# Fitting a nanobody to a Streptomyces SseB N-terminal domain protein

This site poses a mixed chemical problem. Leucines, a proline and a tyrosine lie close to two glutamates and the edge of a strand, so a binder has to cover nonpolar surface while accommodating charges and backbone groups. The target is an SseB protein N-terminal domain-containing protein from Streptomyces, and the sequence shown may be just one domain of it.

Target: MDTPAYDNTVTPARRALDALAENTEDTTALATLASSEVLVPVPDDAGQEEAGDASIVALPVLEQTDGAPVVPVFTSEPEMAELLPYVSRYRLVPLGALAAQWPADDLSLTIDASSAHPLTLTSEGVRTLLARP

Starting nanobody: EVKLVESGGGLVQPGGSLRLSCAASGFTSEILVMGWYRQTPGKQRDLVADIFALDLLRYGDSVKGRFTISRDNTKNTVYLQMNSLKPEDTAVYYCAAYDRESKGKFYWGQGTQVTVSS

Every verdict on binding here is computed from a predicted structure, and nothing is measured. Residues are numbered sequentially along each chain, without an antibody numbering scheme.

At the start, the nanobody's CDR2 lies against the target strand L62–Q64 and reaches helix residue L83. CDR1 and CDR3 meet the target loop bearing P85 and Y86, and binder R100 forms a salt bridge with target E82. Each mutant is compared with the reference, meaning the best design so far.

## F52→S

This mutant is predicted to be a far stronger binder than the starting design. In CDR2, F52 rests against target L83, L84 and Y86, whereas serine only grazes L83. Binder L54 now reaches target L83 and S114, and binder Y98 gains a hydrogen bond to the backbone of target P85, although binder D50 and R58 lose theirs to target Y86.

The bulky ring may have kept its neighbours from settling onto the surface. S52 is carried forward in the new reference.

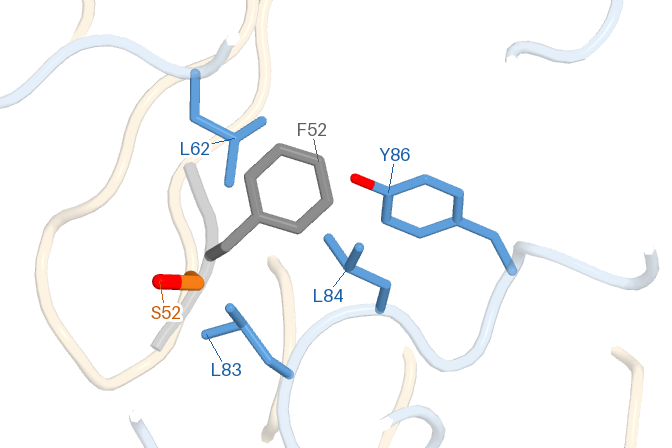
F52→S near target L83, L84 and Y86, with the old side chain gray, the new one orange and target residues blue. Only one of the repeated predictions is pictured each time, with dashes for its possible hydrogen bonds; the text goes by what most predictions agree on, which may be fewer bonds.

## V33→W

This mutation is likely to be highly detrimental to binding. The CDR1 valine touches target P85 and Y86. Tryptophan keeps Y86, adds L84 and hydrogen-bonds to the L83 backbone, but gives up P85. Binder L54 also loses target L83, while CDR2 gains contacts with target Q64 and T65. The large ring probably disturbs a close fit, and V33 stays.

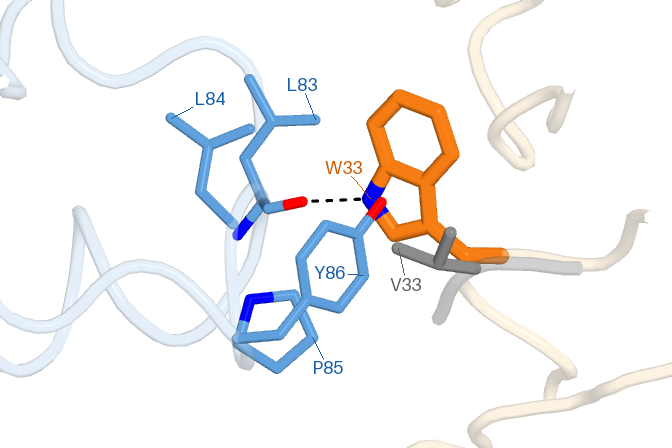
V33→W beside target L83, L84, P85 and Y86.

## L56→F

After this mutation, the predicted affinity is about the same. L56 in CDR2 nestles among target L62, Q64 and L83. Phenylalanine keeps these partners and extends to V70 and A113. There seems to be room for a larger hydrophobic group but no clear reward for it, so the reference keeps leucine.

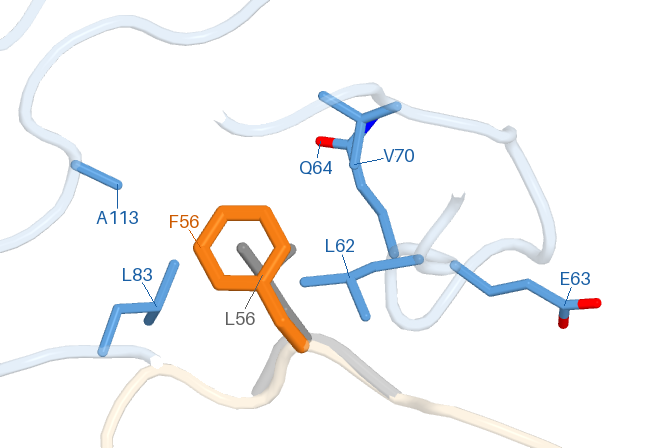
L56→F among target L62, Q64, V70, L83 and A113.

## L57→N

The asparagine mutant is modelled as a far weaker binder. The backbone hydrogen bond between this CDR2 position and target E63 survives, but leucine's packing against E63 disappears and the nanobody shifts on the target. Even a glutamate offers nonpolar carbons, and covering them may help hold the loop in place. L57 is retained.

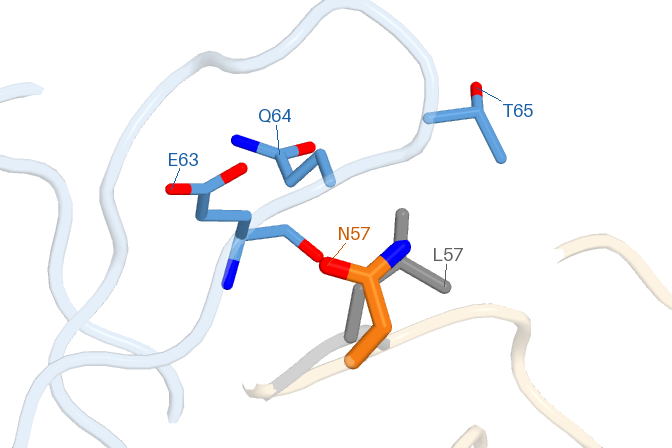
L57→N alongside target E63, Q64 and T65.

## D55→Q

This change is expected to be neutral for binding. Either side chain at this CDR2 position only brushes target E63, Q64 and T65, which may be why removing the charge matters little. Binder R58 regains its hydrogen bond to target Y86 without evident benefit, and the reference is unchanged.

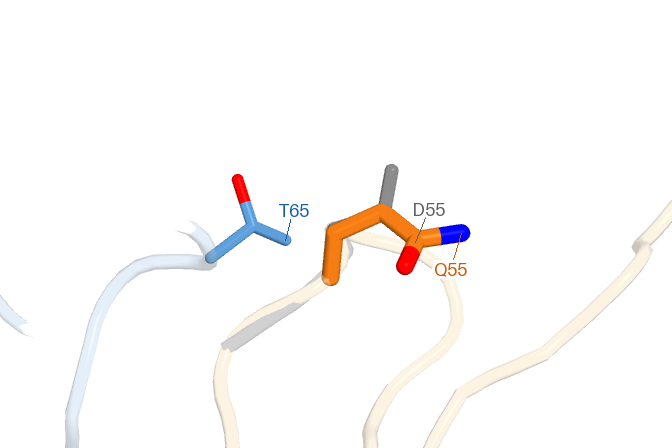
D55→Q near target T65.

## Y59→F

Computed affinity stays about level after this mutation. Both rings lean on target E63 from the end of CDR2, which suggests that the tyrosine hydroxyl contributes little. Y59 remains.

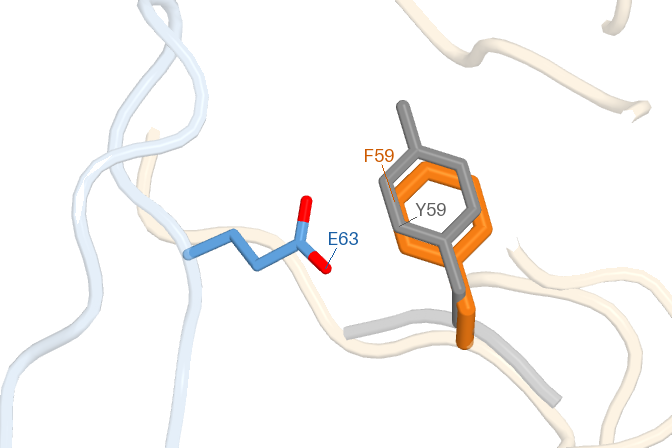
Y59→F next to target E63.

## L32→V

This mutant is predicted to bind far more weakly than the reference. L32 in CDR1 spans target E82 and P85, while valine reaches only P85. Both side chains are hydrophobic, so the likely problem is reach: valine is a carbon shorter and branches closer to the backbone. Leucine is kept.

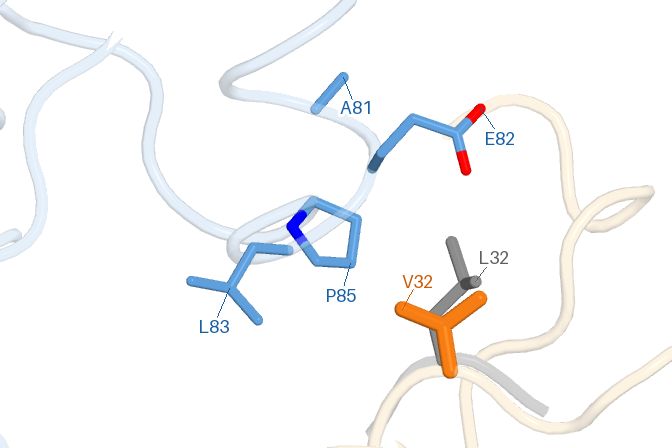
L32→V with target A81, E82, L83 and P85.

## Y98→R

Arginine here is likely to harm binding severely. Y98 in CDR3 lies against target P85 and Y86 and hydrogen-bonds to the P85 backbone. The mutant cannot be placed reliably on the target, so its contacts are unknown. Aromatic rings pack well on proline, and a flexible, charged chain is plausibly a poor substitute. The mutation is dropped.

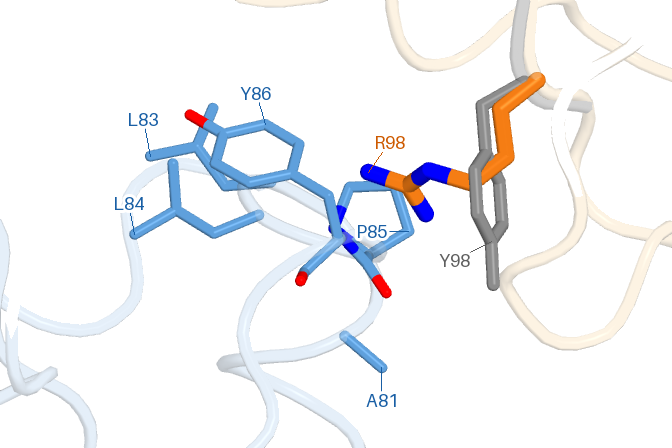
Y98→R laid onto the reference's pose, near target P85 and Y86.

## A53→K

With lysine at this CDR2 position, the predicted affinity is higher. Alanine makes no consistent contact with the target, whereas lysine forms a salt bridge with E82 on the target helix. The gain probably comes from reaching a polar partner beyond the range of a methyl group. K53 joins S52 in the reference.

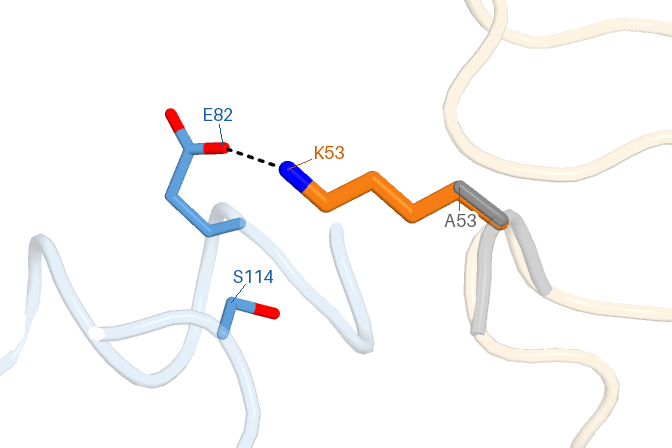
A53→K with target E82 and S114.

## F106→P

The proline mutant is a stronger binder in the model. F106 in CDR3 touches target Y86, while proline has no lasting target contact. Elsewhere, binder L32 picks up contact with target E82, as it had in an earlier reference. The contacts do not readily explain the gain, though proline may restrict CDR3 to a favorable shape. P106 is carried forward with S52 and K53.

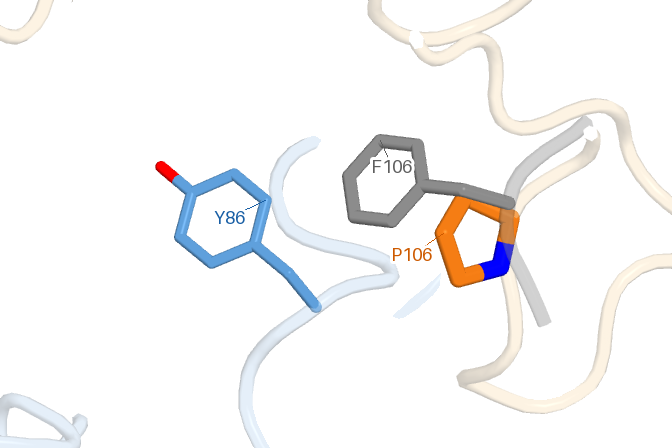
F106→P near target Y86.

## L56→V

This mutation is expected to be very damaging to binding. Leucine contacts target L62, Q64 and L83, but valine retains only L62. Since phenylalanine is tolerated here, the position appears to need enough length to bridge the target's strand and helix. L56 stays.

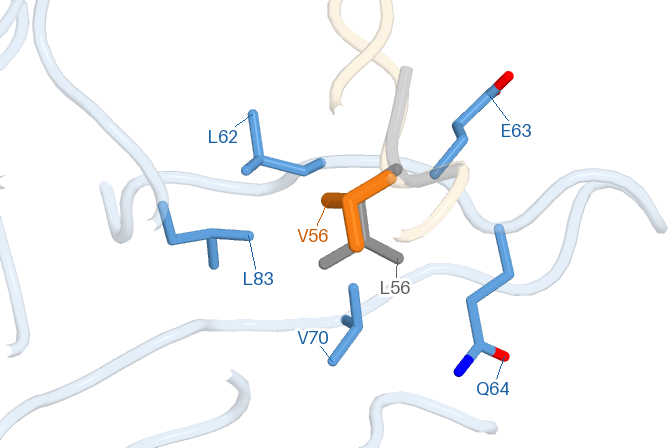
L56→V among target L62, Q64, V70 and L83.

## Y98→R with K53 and P106 present

On the updated reference, this mutation again leaves the predicted affinity far lower. The tyrosine it replaces still covers target P85 and Y86, and the arginine mutant again has no dependable placement. The intervening mutations do not seem to make the ring dispensable, and Y98 is kept.

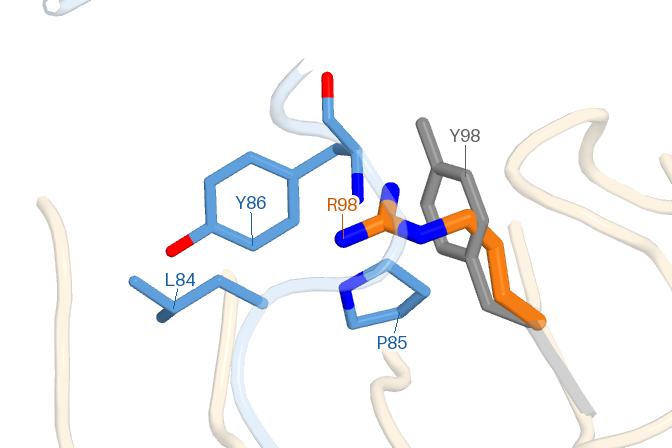
Y98→R superimposed on the updated reference's pose, with target L84, P85 and Y86.

## G104→F

Phenylalanine here is likely neutral for binding. The CDR3 glycine hardly meets target P85. Its replacement forms a backbone-to-backbone hydrogen bond with P85 and lies against target V87 and S88. These contacts bring no net advantage, perhaps because losing glycine's backbone freedom has a cost. The reference keeps G104.

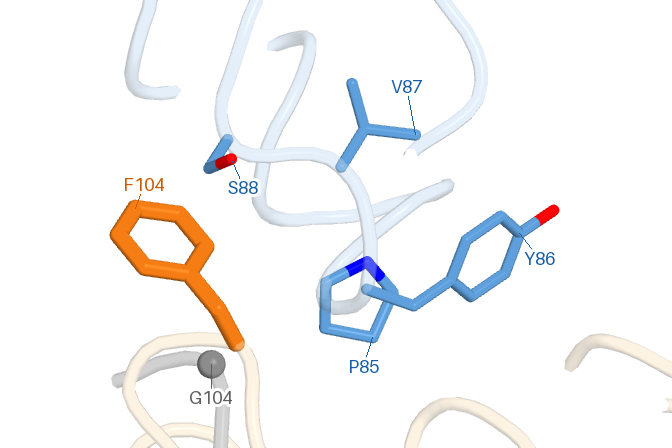
G104→F along target P85, Y86, V87 and S88.

## R58→I

This mutant is computed to be a weaker binder. R58 in CDR2 lies against both target L62 and Y86, while isoleucine touches only L62. Arginine's long chain and flat tip can serve as packing surfaces, and greater hydrophobicity apparently cannot replace that reach. R58 remains.

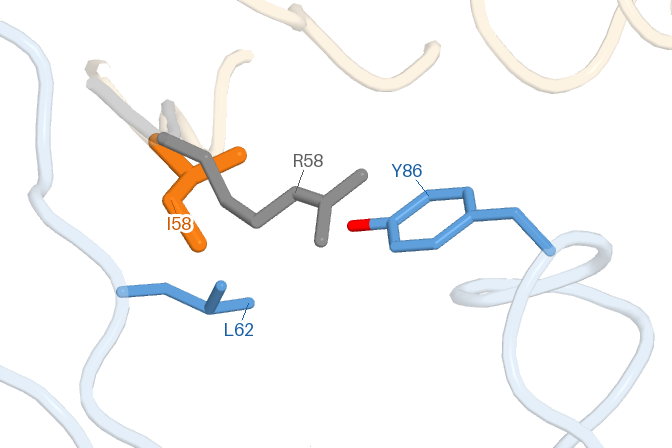
R58→I with target L62 and Y86.

## Y98→K

Lysine is predicted to be strongly detrimental to binding. It preserves tyrosine's contact with target P85 but loses Y86, and binder L56 comes away from target L83. Together with the arginine mutants, this suggests that a flexible cation cannot stand in for the ring. The reference is unchanged.

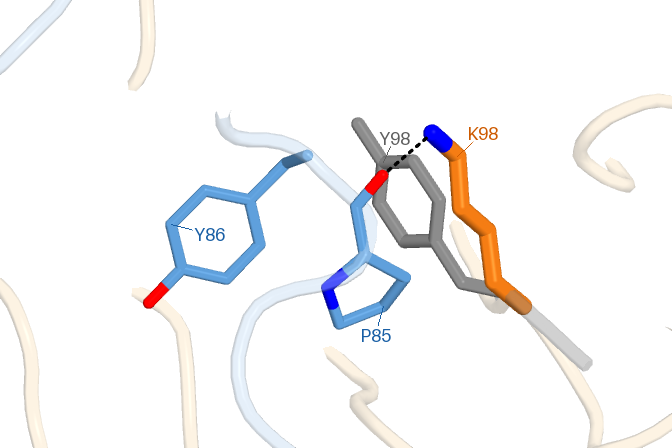
Y98→K beside target P85 and Y86.

## K53→Y

After this mutation, the modelled affinity is essentially the same. Lysine's packing and salt bridge with target E82 give way to a hydrogen bond from tyrosine to target S114. Positive charge therefore seems optional, provided the side chain reaches a polar partner. K53 is retained.

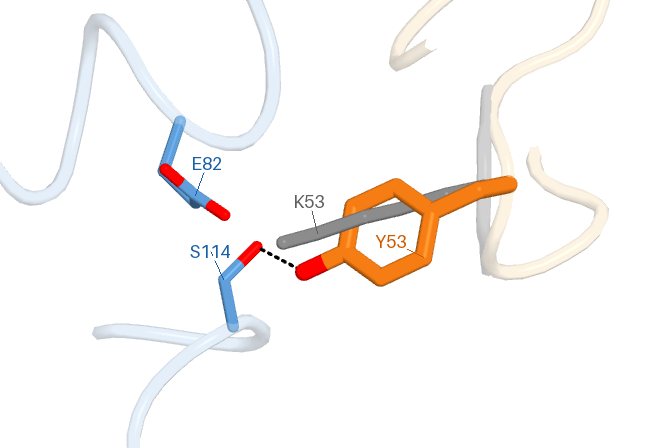
K53→Y with target E82 and S114.

## The design with F52→S/A53→K/F106→P

The best design overall carries these three mutations and is predicted to bind far more strongly than the start.

Final nanobody: EVKLVESGGGLVQPGGSLRLSCAASGFTSEILVMGWYRQTPGKQRDLVADISKLDLLRYGDSVKGRFTISRDNTKNTVYLQMNSLKPEDTAVYYCAAYDRESKGKPYWGQGTQVTVSS

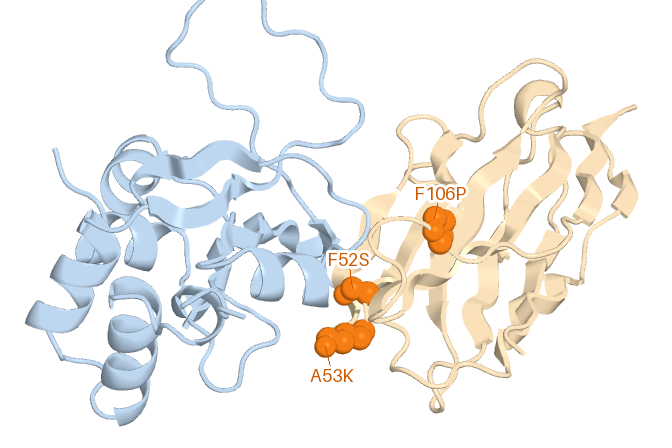
The whole final complex, with the target pale blue, the binder pale orange and the side chains of F52→S/A53→K/F106→P as orange spheres.

## What this target wants from a binder

The predictions favor close packing on two neighbouring patches. On the target's P85–Y86 loop, they favor the aromatic ring of binder Y98, a compact V33, and side chains long enough to link the loop to its surroundings: binder L32 to target E82, and binder R58 to target L62. On the strand and helix, they favor leucine or phenylalanine at binder position 56, and L57 for both packing and backbone pairing with target E63.

Around this core, the preferred binder has a small serine at 52, proline at 106, and a long side chain with a polar tip, lysine or tyrosine, at 53. Binder K53 and R100 both pair with target E82, although R100 is never varied. The substitutions tried at binder positions 55, 59 and 104 make little difference.

The predictions argue against bulky rings at binder positions 33 and 52, shorter side chains at 32, 56 and 58, asparagine at 57, and a flexible positive charge at 98. Added contacts alone are a poor guide here, and preserving the fit across both patches appears to matter more.